What the predictions favor in a minibinder for a NUMOD4 HNH endonuclease

A tryptophan on a loop is the most distinctive residue at this site on the NUMOD4 motif-containing HNH endonuclease from Mycobacteriaceae. All structures and outcomes here were computed with a structural model, and none was verified by experiment.

Target sequence: MPNATAQESWRPIPGFEGFYDVSDQGRIRTVSRMVPTNGGQRRVAERIRTLDTNKAGYKIITLSKGGVRSVKSVHPLVLEAFVGPRPPGMEACHWDGDKGNNALSNLRWDTKRANEQDAVRVGARKLFADQAECPQGHERSEANTYRNPNTGAQMCRECSRIASRAWKAKHHPAREP

Starting 64-residue binder: MTDDEARRLLELARDGPPGPEFKEFMAEMFGVDPDDETETAIAATRAYVYARAALEERERRRRQ

Backbone model:
């Protein structure tokens, strides 16, 4: 199973272990489980849940446990499941400002002040993406440009290869005869 | 993490999601395989929280 395609990772939603998982791509699924019936037990199947959008544009879902329904925003659940509890004084934020893009790589915990400054940075990022070369001097050809399908960010493939090789050389020395 | 490392991390995150320089920094600081996208994102998010909190605390102290 080489990395021909990105593999979606799932973790239990905190407080809903055994009932719901959330993925690092912002999807939510029911967990397969047996529930009591009048005549015994029945299986509740695993199912990817459809998300709703609230008036502010955030993805939301209603989760049910023990007969209690809770409406949850999806992006904090992703961060809580993969990273950990919300830090004091911070909120869940989208790097690209797309409230529908809840991939873990597009999310962060940050202060309200820092998040408000992000809109200016996004504008500056677009200007740099139009340059003929990346900041390290590599050509921005179609062959050398990776576009993240979750965020839309454009990245230089050669810079990524250099970083990956540098990491592997430090942690896996003396590899091939 | 030192103050200089925290400032460097926030500078590398200024342009948004992890770029190549950010990934190299994370791999060197935390031993994360940059090809493991999920673990890189987890480590980056945790490091960012730490760096932001550390620098915000210093700013608060300067105002006192």
């Amino acid at each position: 199973m080489p990395n021909a395609t990105a593999q979606e990772s799932w973790r239990p939603i905190p407080g809903f272990e055994g009932f719901y998982d959330v993925s690092d791509q912002g999807r939510i699924r029911t967990v397969s489980r047996m529930v009591p019936t009048n005549g015994g037990q029945r299986r509740v199947a695993e199912r990817i849940r459809t998300l709703d959008t609230n008036k502010a544009g955030y993805k939301i879902i209603t989760l049910s446990k023990g007969g209690v329904r809770s409406v949850k925003s999806v992006h904090p659940l992703v961060l809580e499941a993969f990273v950990g509890p919300r830090p004091p004084g911070m909120e869940a934020c989208h790097w690209d400002g797309d409230k529908g893009n809840n991939a873990l790589s597009n999310l962060r915990w940050d202060t309200k002040r820092a998040n408000e400054q992000d809109a200016v940075r996004v504008g500056a990022r677009k200007l740099f993406a139009d340059q003929a070369e990346c900041p390290q001097g590599h050509e921005r050809s179609e062959a050398n440009t990776y576009r993240n399908p979750n965020t839309g960010a454009q990245m230089c493939r050669e810079c990524s290869r250099i970083a990956s090789r540098a990491w592997k050389a430090k942690h896996h020395p003396a590899r091939e005869p | 993490m030192t103050d200089d490392e925290a400032r460097r991390l926030l500078e590398l995150a200024r342009d948004g999601p992890p770029g190549p320089e950010f990934k190299e920094f994370m791999a060197e600081m935390f031993g994360v395989d940059p090809d493991d996208e999920t673990e890189t994102a987890i480590a980056a998010t945790r490091a960012y929280v730490y760096a932001r909190a550390a620098l915000e605390e210093r700013e608060r102290r300067r105002r006192q």

That tryptophan, Trp95, met the binder's Ala13, Pro17 and Tyr48. The binder's third helix ran from the target's Asp24 and Phe82 past Val83 to Met90 and Asp110, while the loop after its first helix reached the target's Arg121 and Arg125. Every edit was made to the binder, and each mutant was compared with the baseline, meaning the best design up to that point.

1. The R14D+E21Y+D35N+R52F change hurt predicted binding badly, and the model could not place the binder reliably. The binder's loop residue Arg14 had hydrogen bonded through the backbone to the target's Arg121, while Arg52 in helix 3 had paired with the target's Asp110. Phenylalanine cannot form that salt bridge, a plausible cost, but the edits were not separated. Positions 21 and 35 had no lasting contacts.

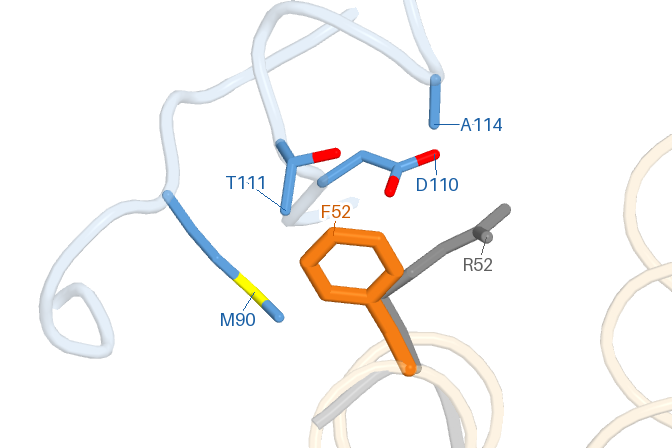
R52F laid onto the earlier pose near Met90 and Asp110, with the old side chain gray, the new one orange and target residues blue. These views use one predicted model apiece and draw its polar contacts as dashes; a bond that most other predictions lack is treated as absent in the text.

2. The R14Y+I42D mutation severely compromised predicted affinity, again leaving no dependable pose. The binder's Ile42, in helix 3, had rested against the target's Phe82. Burying a carboxylate against an aromatic face is usually costly, though the tyrosine at position 14 may have contributed too.

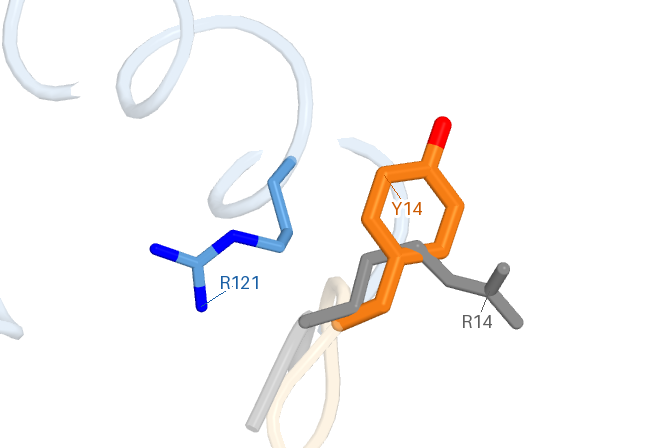
R14Y laid onto the earlier pose beside the target's Arg121.

3. For R14Y+V32Q+D35H+E39W, modelled binding deteriorated sharply relative to the baseline, and the pose was uncertain. The binder's Val32 and Asp35 had made no consistent contact, and Glu39 had only grazed the target's Arg11. R14Y, shared with the previous mutant, was a suspect, but it was never tested alone.

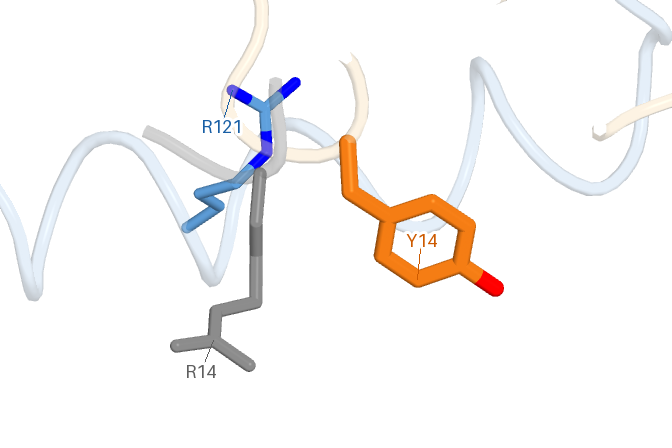
R14Y and the target's Arg121, with this mutant laid onto the earlier pose.

4. With R46M+Y48N, both in helix 3, binding was predicted to be far poorer, and the pose shifted. Met46 still touched the target's Val83 but lacked arginine's hydrogen bond to its backbone. Asn48 hydrogen bonded to the target's Asp110 and Trp109 backbone, yet gave up the tyrosine's packing against Trp95 and Arg108. Polar contacts apparently could not make up for these losses.

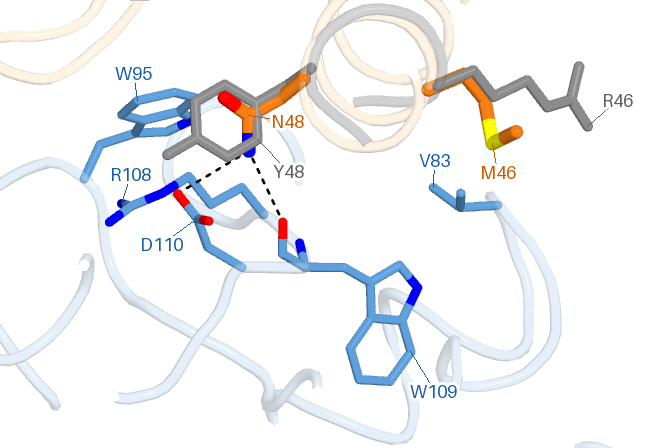
Y48N and R46M among the target's Val83, Trp95, Arg108, Trp109 and Asp110, with the old binder laid onto the new pose.

5. The E28T+V49E change hurt predicted binding. The binder's Val49, in helix 3, had sat against the target's Pro87, Met90 and Trp109. Glutamate lost the Trp109 contact and put a charge on a nonpolar patch, which was probably the larger problem, since Glu28 in helix 2 had only brushed the target's Trp167.

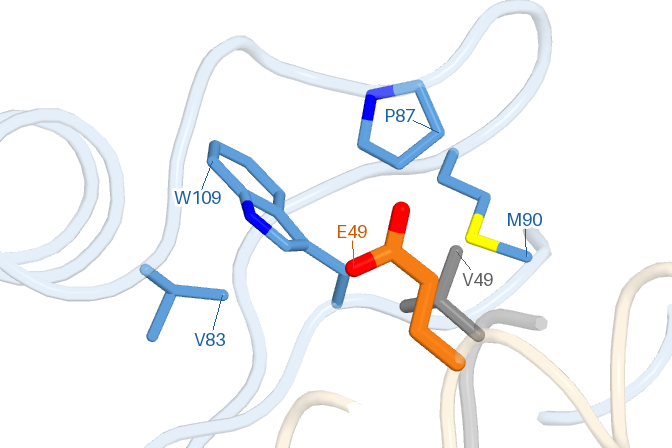
V49E near the target's Pro87, Met90 and Trp109, with the old binder laid onto the new pose.

6. The R8T+A13M mutation in helix 1 boosted predicted affinity and became the baseline. Thr8 met the target's Ala163 and Trp167, where arginine had made no regular contact, while Met13 touched Trp95 less than alanine had. The binder's Glu5, Leu9 and Leu12 also gained contacts with the target's His171, Trp167 and Ser160, respectively. Better seating of the whole helix may explain the gain.

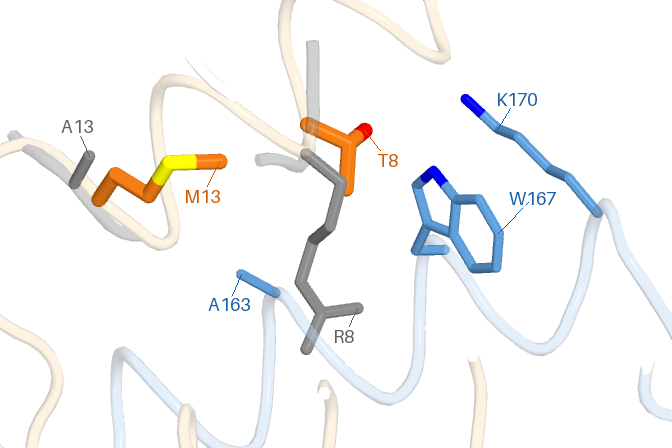
R8T and A13M, with the old binder laid onto the new pose and the target's Ala163, Trp167 and Lys170 drawn.

7. For T45N+R52N, both in helix 3, modelled binding fell far below the baseline. Asn45 kept the contact with the target's Val83 and added hydrogen bonds to the backbone of Leu107 and Trp109. Asn52, short and neutral, lost the Asp110 salt bridge and most of arginine's packing, and the binder's Asp15 lost its pairing with the target's Arg125. Those losses seemed to outweigh the new bonds.

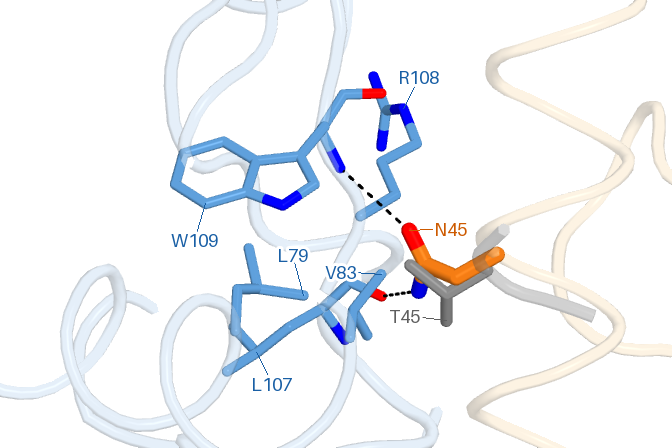
T45N beside the target's Val83, Leu107, Arg108 and Trp109.

8. With Y48W+R52L, binding was expected to be poorer. Trp48 preserved packing against the target's Trp95 and Arg108 but hydrogen bonded to the Trp109 backbone in place of Asp110. Leu52 retained only the contact with the target's Met90. Asp110 was thus left without its former partners, a likely reason for the decline.

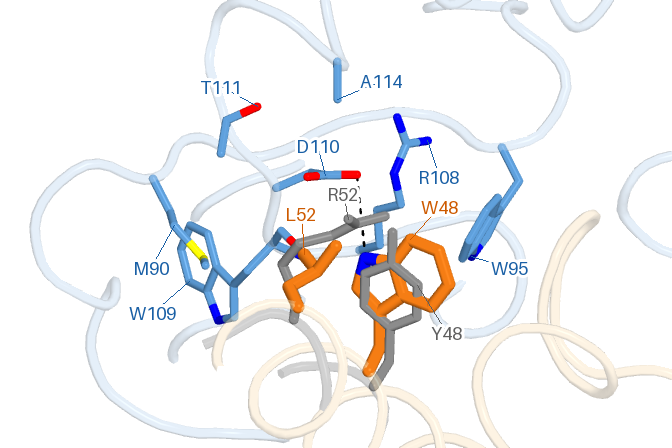
Y48W and R52L near the target's Met90, Trp95, Arg108, Trp109 and Asp110.

9. The T8S+R14V+E28K+R46N change hurt predicted binding. Ser8 no longer reached the target's Trp167, Val14 lost the backbone hydrogen bond to Arg121, and Asn46 hardly reached Val83. The binder's Glu28 had formed a salt bridge with the target's Lys168 in this baseline, and the charge reversal removed it. Every edit gave something up, so none could be singled out.

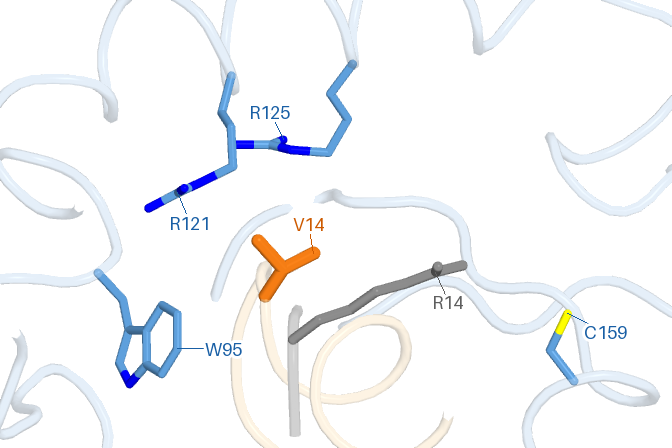
R14V near the target's Trp95, Arg121 and Arg125.

10. The T38V+A41L mutation, early in helix 3, boosted predicted affinity and was carried forward. Val38 gave up threonine's hydrogen bond to the target's Asp24 but lay against both Asp24 and Phe82. Leu41 extended alanine's contact with the target's Leu104 to Ser105. Fuller nonpolar packing probably helped, even though the binder's Leu9, Leu12 and Asp15 each shed a contact.

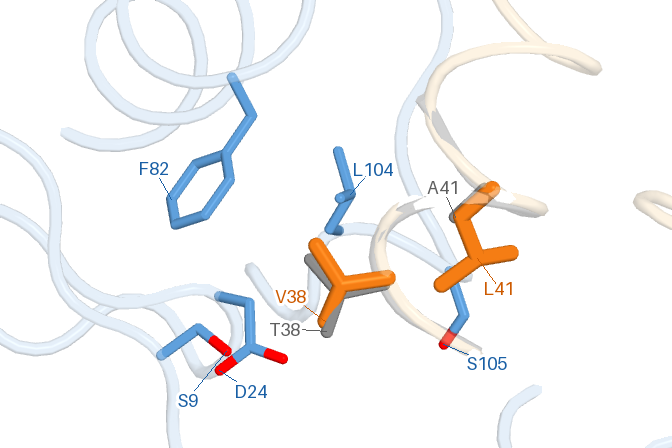
T38V and A41L beside the target's Asp24, Phe82, Leu104 and Ser105.

11. For A27H+E37P, modelled binding deteriorated relative to the baseline. Neither position, in helices 2 and 3 respectively, held a steady contact before or after, so the contacts did not explain the result. Proline might have disturbed the start of helix 3.

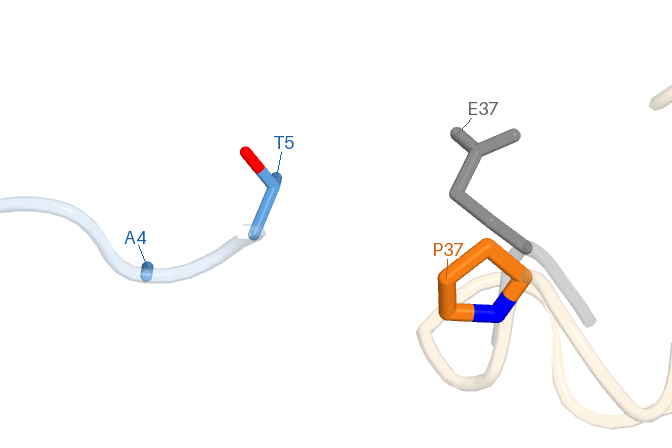
E37P with the target's Ala4 and Thr5.

12. With T8R+P18S+R52K+E56A, binding was predicted to be better, and this mutant became the baseline. The restored Arg8 touched the target's Ala163 and Trp167. In the binder's loop, Ser18 hydrogen bonded to the target's Tyr146 and met Asn148, where proline had made only glancing contacts, and Asp15 gained a backbone hydrogen bond to Asn148. Lys52 kept the Asp110 salt bridge with less packing, and Ala56 dropped a contact with the target's Thr111. The better-anchored loop was a plausible, though unisolated, source of the gain.

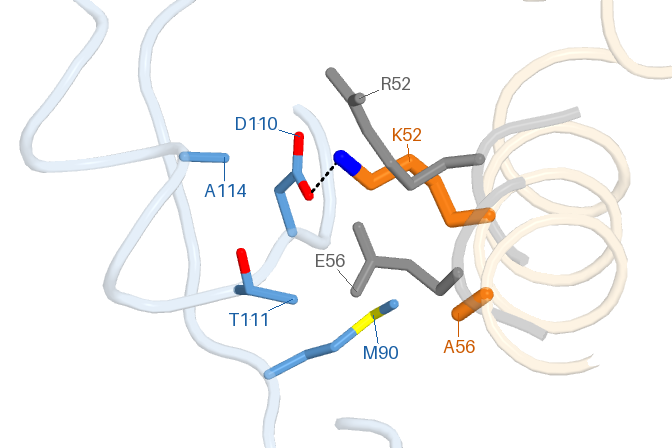
R52K and E56A near the target's Met90, Asp110 and Thr111.

13. The D15Q+V38H change hurt predicted binding. The binder's Asp15 had formed salt bridges with the target's Arg121 and Arg125, which neutral glutamine could not keep, and neighboring loop contacts disappeared too. His38 held on to the target's Phe82 and hydrogen bonded to Asp24, so the lost charge looked the likelier cause.

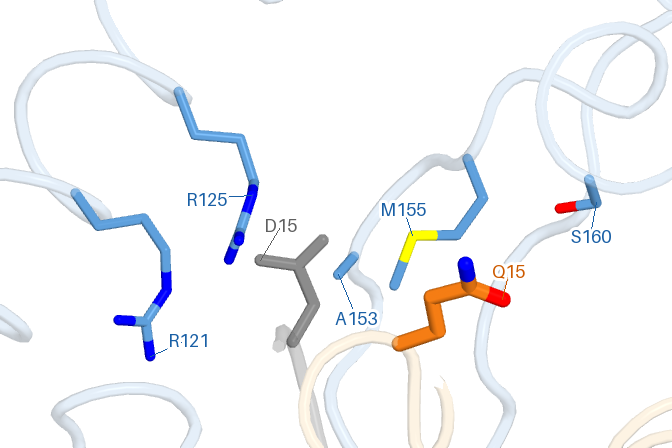
D15Q near the target's Arg121, Arg125, Ala153 and Met155.

14. The F22M+T45N mutation left predicted affinity about the same, and the baseline stayed. Position 22, in helix 2, made no lasting contact either way, and Asn45 touched the target's Val83 as threonine had. This suggested that R52N had been the main liability in mutant 7, although the baselines differed.

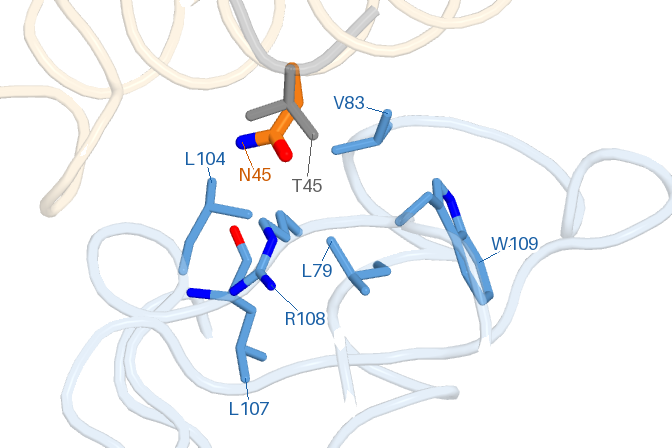
T45N near the target's Leu79, Val83, Leu107 and Trp109.

15. For R14N+P17I, both in the binder's loop, modelled binding deteriorated. Asn14 touched the target's Trp95 and hydrogen bonded to Arg121 and Arg125, but Ile17 left Trp95 for Ser105. The binder's Asp15 also lost its Arg121 salt bridge and its backbone bond to Asn148. Removing the rigid proline may have unsettled the loop.

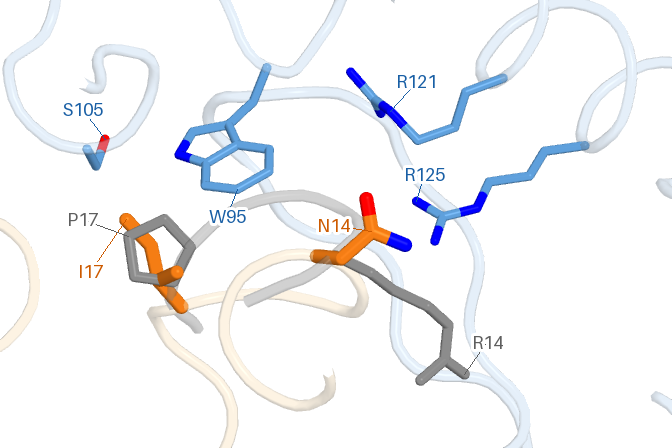
P17I and R14N near the target's Trp95, Ser105, Arg121 and Arg125.

16. With M13G+V38R, binding was expected to be poorer. Gly13 all but lost the contact with the target's Trp95, and glycine may also have loosened the end of helix 1. Arg38 gained a salt bridge with the target's Asp24 and a hydrogen bond to the Gln7 backbone but left Phe82. Either loss of aromatic contact could have mattered.

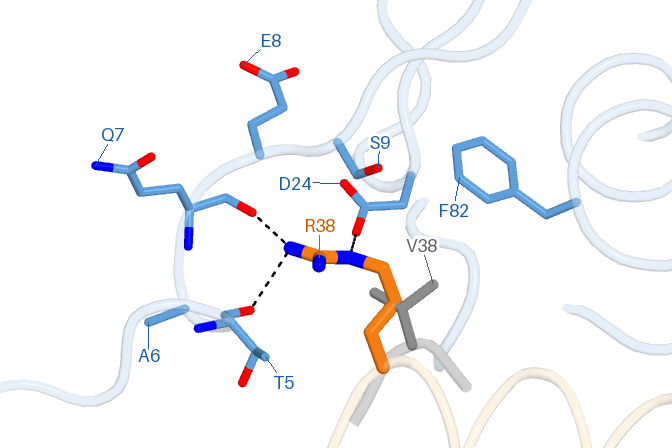
V38R near the target's Gln7, Ser9, Asp24 and Phe82.

The best design overall was mutant 12, which carried A13M+P18S+T38V+A41L+R52K+E56A relative to the start. It was predicted to bind far better than the starting binder, with a confidently modelled interface.

Final sequence: MTDDEARRLLELMRDGPSGPEFKEFMAEMFGVDPDDEVETLIAATRAYVYAKAALAERERRRRQ

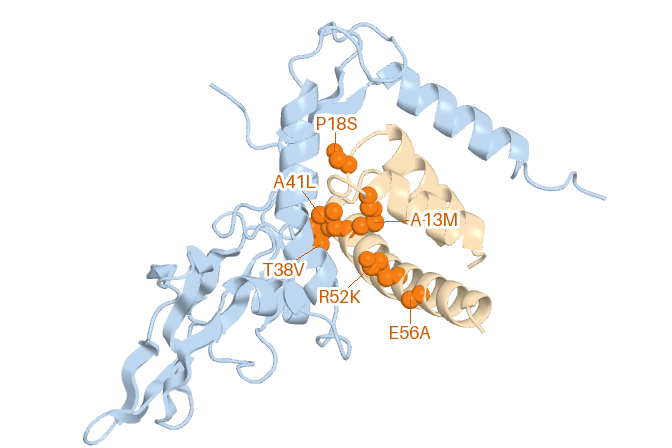
The final complex, with the target pale blue, the binder pale orange and side chains that differ from the start as orange spheres.

Edits always came in groups, so preferences at single positions remained inferences. Along helix 3, the predictions favored nonpolar Val38, Leu41 and Ile42 against the target's Phe82 and Leu104, and Val49 against its Pro87, Met90 and Trp109. They also favored Arg46 bonding to the target's Val83 backbone, Tyr48 spanning Trp95 and Asp110, and lysine or arginine at position 52 to pair with Asp110. Position 45 appeared to accept threonine or asparagine.

In the binder's loop, the favored residues were Arg14, an acidic Asp15 facing the target's Arg121 and Arg125, Pro17 on Trp95, and Ser18 bonding to Tyr146. Helix 1 added contacts with the target's Trp95 and Trp167. The predictions argued against placing charges on the nonpolar patches, neutralizing position 15 or 52, and trading aromatic packing for extra hydrogen bonds.